An isoleucine on a loop of the target, a CoA-binding protein from Nitrososphaerota, sits where two helices of a 74-residue minibinder meet its surface. Other hydrophobic side chains lie nearby, bordered by lysines and a few acidic residues.

Target sequence: MNYFNIFSRSKNIAVIGLSKNRTKDSYRISQYMESSGYEITPINPTADFIMNKKAFSSLLDLPKNIVKNLDIVNIFRKSEHVLPIIKECIEIKKKYDNLNTIWMQIGIQNNNANTLVSETSLNLVMNKCIMIEHKKYLDSIN

Starting binder: NPPRTLDTAGARAALKGAGIKKSLAEDMVTAILLIVDNMDPGEITRDSLRANMKENFGDEITDEVIDALFENIN

Co-folded model of the target and the binder:
């Protein structure tokens, strides 16, 4: 599958479940995406700061200047916990229209998320590592 | 079921032995660490690992590669 338009047109990524622990892969993958030119907003209710950025407890707690420009929500949560997050993304899409992609990481799948998103213009990516797909994208343009 | 873990040093060595170049091997190790964090322990089987890894890496995923990786998950 080709995610060229997602990577070439996006700038702002909110990361759900971004760990404050630098050895966790959610942290390492978010660092990779930041080093690639994306702006990372951490969503984690257990920390005030992650990657030297203010962390927010939920997507609905994001200030307007961040949420109105959001392109991607990247989810590091177990499959049984994703639906409330999907519903928040749908509310944000209705209000601001800029959000275009929900990206559920490798190992995370939920057919009910597919059903919810099917009524919207949102792209839903499941069971893919955003870093791996971004590396494929870079190879495709070089 | 107790949480699953990956012996990353063992996985790296096994991937090298299977002819996987270093940069790709590091991506594969990252993917498996995510799988063991994100999936319930009982759902992590040789077949589910193969399916997830093929979806992300394609033809690089051979039975030799899957055997090498699965042997390092406890």
């Amino acid at each position: 599958m080709n995610y060229f338009n997602i990577f070439s047109r996006s700038k702002n990524i909110a990361v759900i479940g971004l760990s404050k622990n630098r050895t966790k892969d959610s942290y390492r993958i978010s660092q990779y995406m930041e080093s690639s030119g994306y702006e990372i907003t951490p969503i984690n209710p257990t920390a005030d700061f992650i990657m030297n950025k203010k962390a927010f407890s939920s997507l609905l707690d994001l200030p307007k200047n961040i949420v109105k420009n959001l392109d991607i929500v990247n989810i590091f949560r177990k499959s049984e916990h994703v639906l409330p997050i999907i519903k928040e993304c749908i509310e944000i899409k209705k209000k601001y229209d800029n959000l275009n992609t929900i990206w559920m990481q490798i190992g995370i799948q939920n057919n009910n998320a597919n059903t919810l998103v099917s009524e919207t213009s949102l792209n839903l990516v499941m069971n893919k590592c955003i870093m791996i797909e971004h590396k494929k994208y870079l190879d495709s343009i070089n | 079921n107790p949480p699953r873990t990956l012996d990353t040093a063992g996985a790296r060595a096994a991937l090298k032995g299977a002819g996987i170049k270093k940069s790709l091997a590091e991506d594969m190790v990252t993917a498996i660490l995510l799988i063991v964090d994100n999936m319930d322990p009982g759902e992590i089987t040789r077949d589910s690992l193969r399916a997830n890894m093929k979806e992300n890496f394609g033809d690089e995923i051979t039975d030799e590669v899957i055997d090498a990786l699965f042997e390092n998950i406890n």

That isoleucine is I106. It touches L34, I35 and N38 on the binder's helix 2, and N56 on helix 3. All structures and outcomes here are computed predictions, and none comes from an assay. Mutations are always in the binder.

The first design combines L34W, N38L and N56V, a probable large impairment. Binder L34 had nestled among target D25, I29, F76 and I106, while both asparagines hydrogen-bonded to the target's backbone. Tryptophan may crowd that patch, and leucine and valine side chains cannot make those bonds. The variant cannot be placed reliably, so the causes stay unresolved.

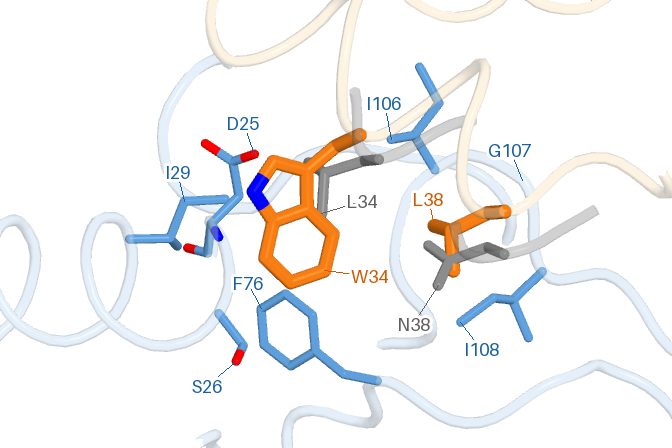
L34W and N38L laid onto the earlier pose near target I29, F76 and I106, with old side chains gray, new ones orange and target residues blue. These views use one predicted model apiece and draw its polar contacts as dashes; the text goes by what most predictions agree on, which may be fewer bonds.

The D27L, N38S, N56E design shows greatly reduced predicted binding. Leucine cannot keep binder D27's salt bridge to target K135, serine has less reach than N38, and glutamate brings charge to position 56. Again no dependable pose emerges to separate these effects.

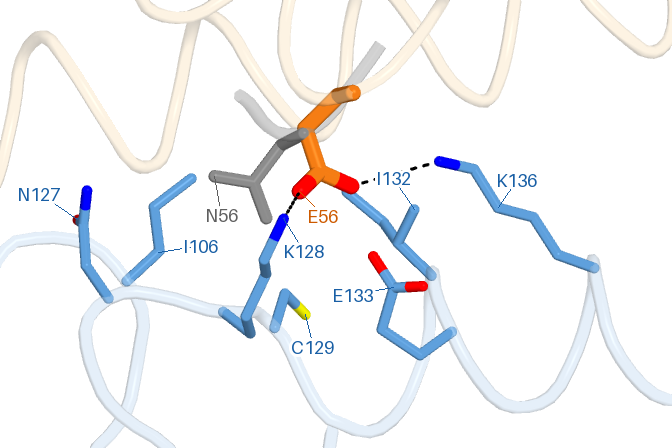
N56E near target I106, K128, C129 and E133.

With T62S, binding is expected to increase relative to the best design so far, which is still the starting binder. Neither residue at this loop position steadily touches the target, so contacts do not explain the gain. T62S is carried forward.

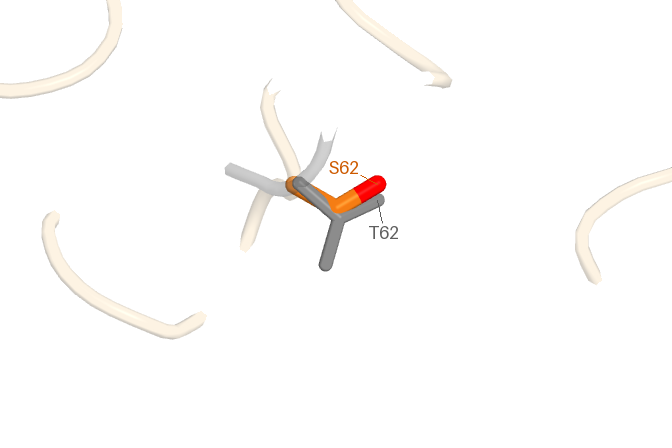
T62S, with no target residue close enough to draw.

D27V and D40E render the binder much less sticky in the model. V27 still touches target I132 but has no charge for K135. In the loop after helix 2, the longer E40 lies against target K78 without D40's salt bridge and stays near the like-charged E80. Binder L33 also leaves target D25. Losing both bridges at once may account for the drop.

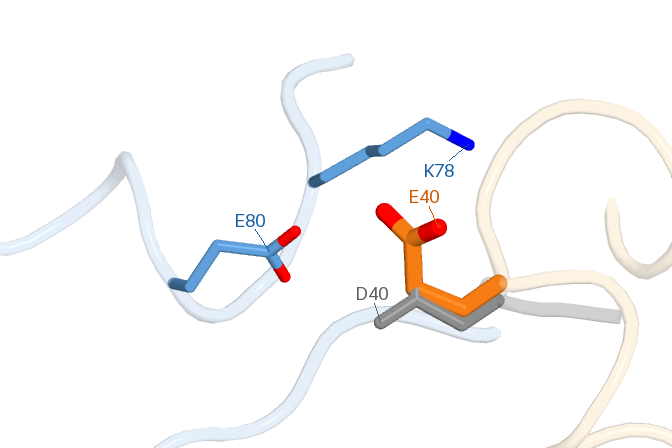
D40E beside target K78 and E80.

The binder is next altered by K21S and N56Q, and its predicted grip tightens. Loop position 21 has no steady target contact in either form. Q56, a methylene longer than asparagine, keeps target I106 and the bonds to C129 and K136. It trades N127 and K128 for contact with I132 and a hydrogen bond to E133. That reach may help, though neither mutation is tested alone. Both are kept.

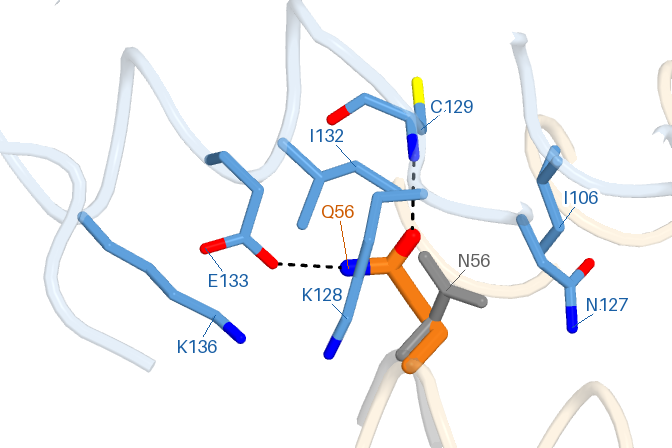
N56Q among target I106, N127, C129, I132 and E133.

Q56Y presumably makes the binder far inferior to the best design so far. Tyrosine lies against target I106, K128, I132 and E133, but the backbone bond to K136 goes, as do binder E55's hydrogen bonds to N127 and K128. The large ring seems to unsettle this stretch of helix 3.

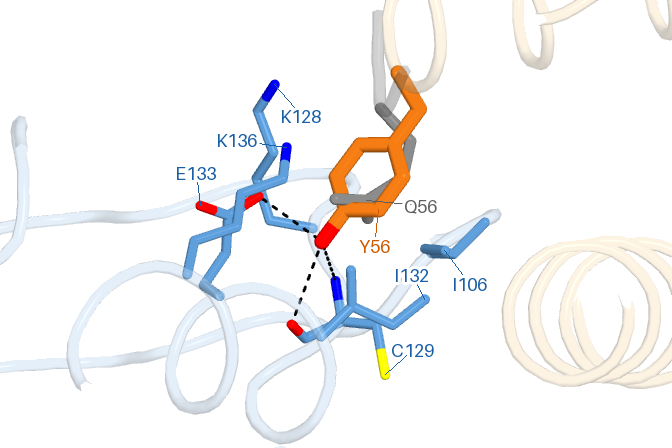
Q56Y among target I106, K128, I132 and E133.

D27W, D40H and N52Y together are a probable large impairment. They remove the acids that paired with target K135 and K78, and the helix 3 amide that bonded to N127. Three rings replace three compact polar groups, and the model offers no trustworthy arrangement to show which matters most.

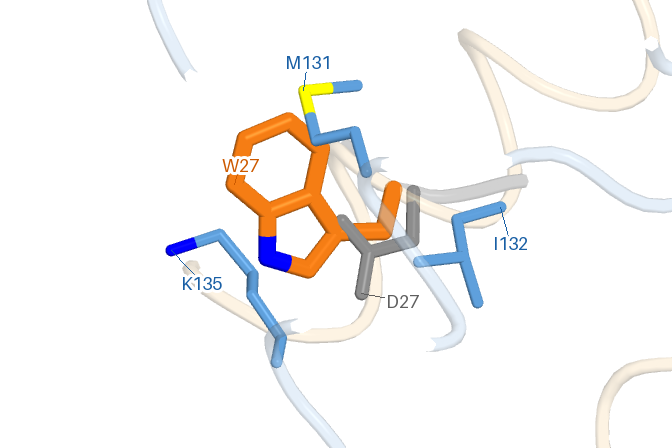
D27W near target M131, I132 and K135.

The N38H, Q56H design shows about the same predicted binding and is not kept. H38 retains the bond to the target's I106 backbone and adds contact with F76. H56 stays on I106 but shifts toward N127 and K128. Binder D40 loses its bridge to K78 while E55 gains one to K128, so the changes may cancel.

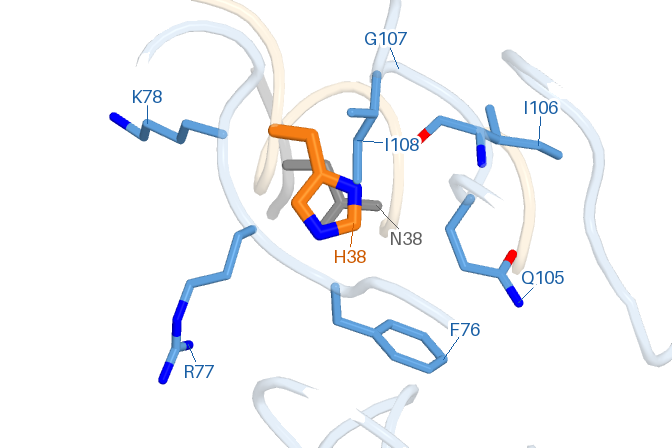
N38H near target F76, I106, G107 and I108.

With A31L and D37E, binding is expected to fall far below the best design so far. On helix 2, L31 presses against target I106 and I132, which alanine only grazed, and E37 remains near the like-charged D25. Binder I35 loses I106 and D40 loses its K78 bridge, although E55 gains one to K128. The added bulk may shift the helix.

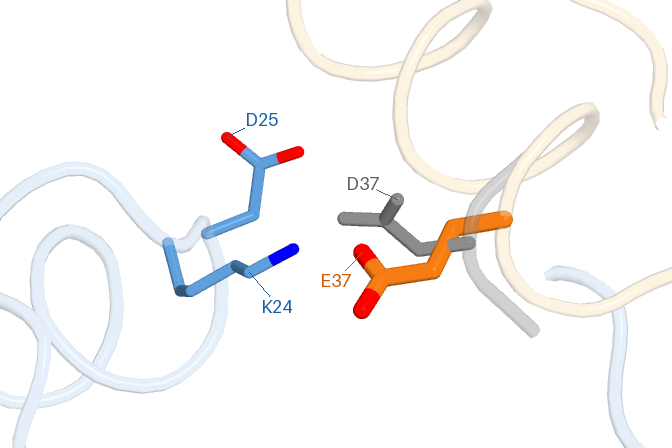
D37E near target K24 and D25.

N38Y and Q56E leave the modelled binder about as sticky as before, and are set aside. Y38 gives up the bond to the target's I106 backbone but spreads across F76, R77 and K78, perhaps compensating. E56 keeps I106 and the C129 bond, while its hydrogen bond to E133 gives way to a pairing of like charges. Binder E55 picks up a bridge to K128.

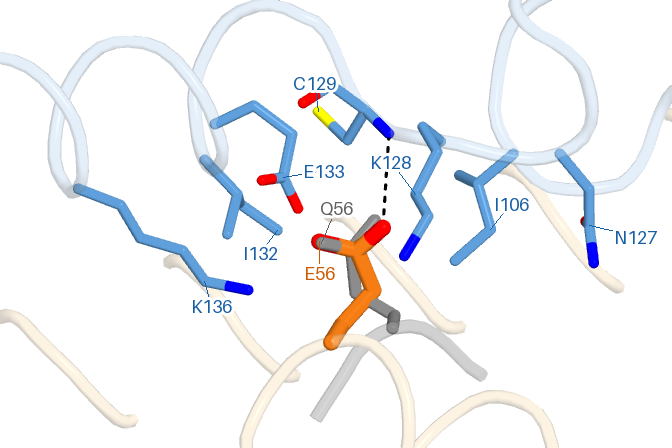
Q56E near target I106, K128, C129 and E133.

The binder is then altered by D37P, E55R and Q56A, and its predicted grip loosens greatly. Proline can disrupt helix 2, arginine puts positive charge beside target K128, and alanine lacks glutamine's reach and bonding groups. Any of these could contribute, since the pose is too uncertain to read.

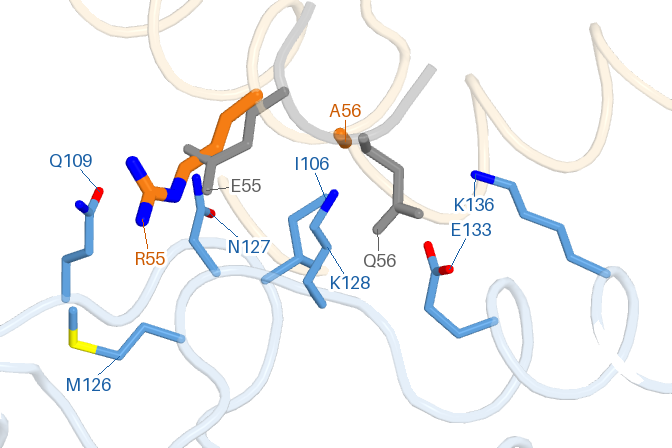
E55R and Q56A near target I106, N127, K128 and E133.

V65L, E71D and N72L presumably make the binder superior to the best design so far. All lie on helix 4 without steady target contacts, so any benefit is probably indirect, perhaps through the binder's own fold. All three are carried forward. In this model, binder T30 hydrogen-bonds to target R28, and Q56 bonds to the backbone of N127 in place of C129.

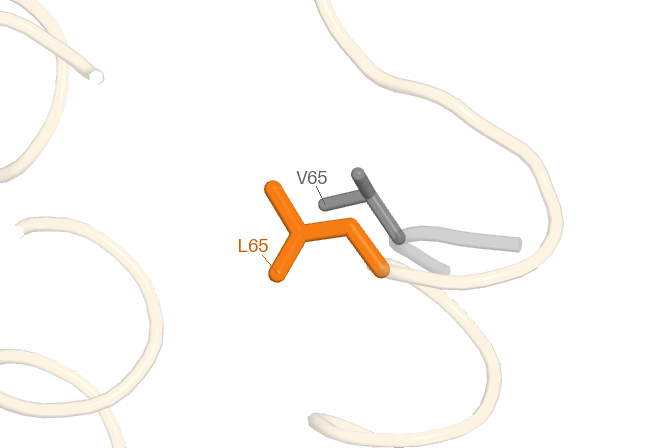
V65L, with no target residue near enough to show.

D27W on its own is a probable impairment. Tryptophan rests against target I132, K135 and K136 but forfeits the K135 salt bridge. The bonds from binder T30 to R28 and from Q56 to K136 also disappear. Extra surface appears to be a poor exchange for the charge pair.

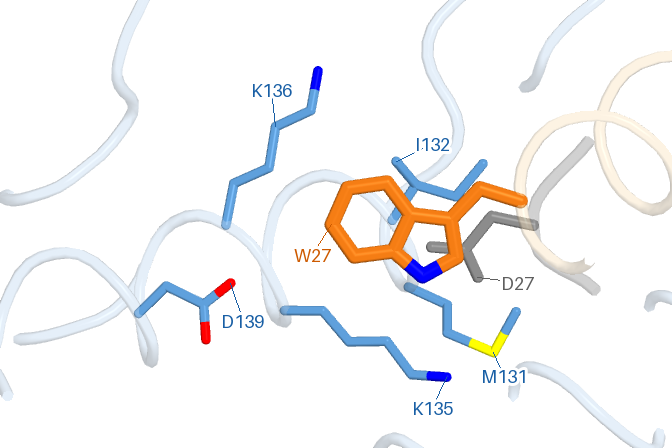
D27W beside target I132, K135 and K136.

The E55K, E60K, L65V design shows reduced predicted binding. K55 replaces the hydrogen bond to target N127 with backbone bonds to M126 and K128, and binder T30 loses R28. Positions 60 and 65 stay clear of the target. Two acid-to-lysine swaps may suit this lysine-rich site poorly, but the return to V65 could matter too.

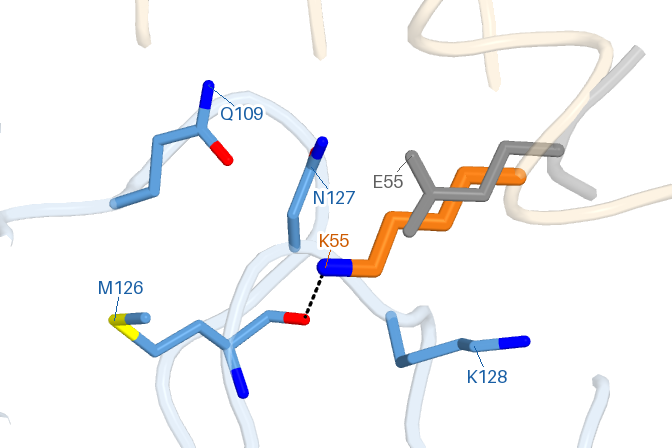
E55K near target M126, N127 and K128.

With M39H and N52L, binding is expected to drop steeply. Binder M39 had rested on target G107, which H39 hardly reaches. L52 touches G107 and N127 but cannot hydrogen-bond through its side chain. Binder N38 loses G107 and T30 loses R28, suggesting a disturbance along helix 2 as well.

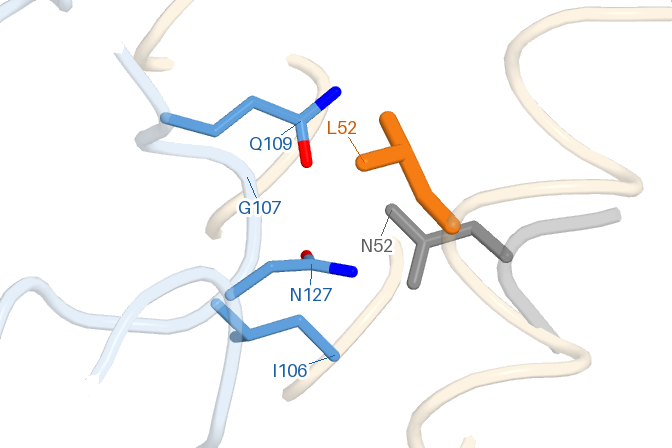
N52L near target G107 and N127.

N52H alone renders the binder much less sticky in the model. Histidine keeps a hydrogen bond to target N127 and adds contact with G107, yet binder Q56 trades the N127 backbone for C129 and T30 loses R28. Bonding ability is apparently not enough here, and asparagine's size and shape may be what fits.

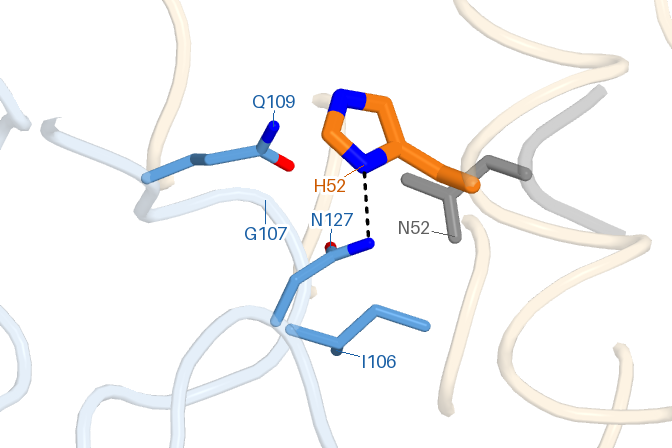
N52H near target I106, G107 and N127.

The best design overall carries K21S, N56Q, T62S, V65L, E71D and N72L. It has a confidently modelled interface and is predicted to bind far better than the starting binder, although only position 56 among these steadily touches the target.

Final binder: NPPRTLDTAGARAALKGAGISKSLAEDMVTAILLIVDNMDPGEITRDSLRANMKEQFGDEISDELIDALFDLIN

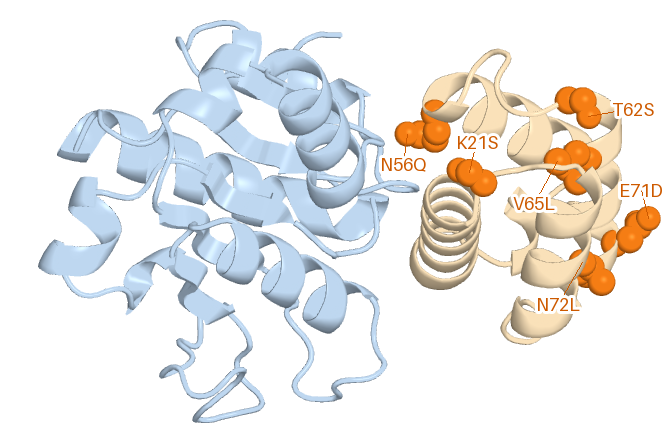
The final complex, with the target pale blue, the binder pale orange and side chains that differ from the start as orange spheres.

For this target, the predictions favor a compact hydrophobic center with polar residues around it. Binder L34 covers target I29, F76, I106 and C129, with I35 also on I106 and M39 on G107. At the edges, the best design keeps aspartates at 27 and 40 for target K135 and K78, T30 for R28, and N52 and E55 for N127. Position 56 suits a medium-sized polar side chain, with glutamine in the best design. Histidine or glutamate there is tolerated when paired with histidine or tyrosine, respectively, at 38, where asparagine otherwise bonds to the I106 backbone.

The clearest things to avoid are tryptophan at 27, tyrosine at 56 and histidine at 52, each unfavorable alone despite touching more of the target. Added bulk at 31 or 34, replacements at 37 or 40 and positive charge at 55 also fare poorly, though only in combinations. The predictions also favor exploring positions away from the interface, where contacts give little guidance.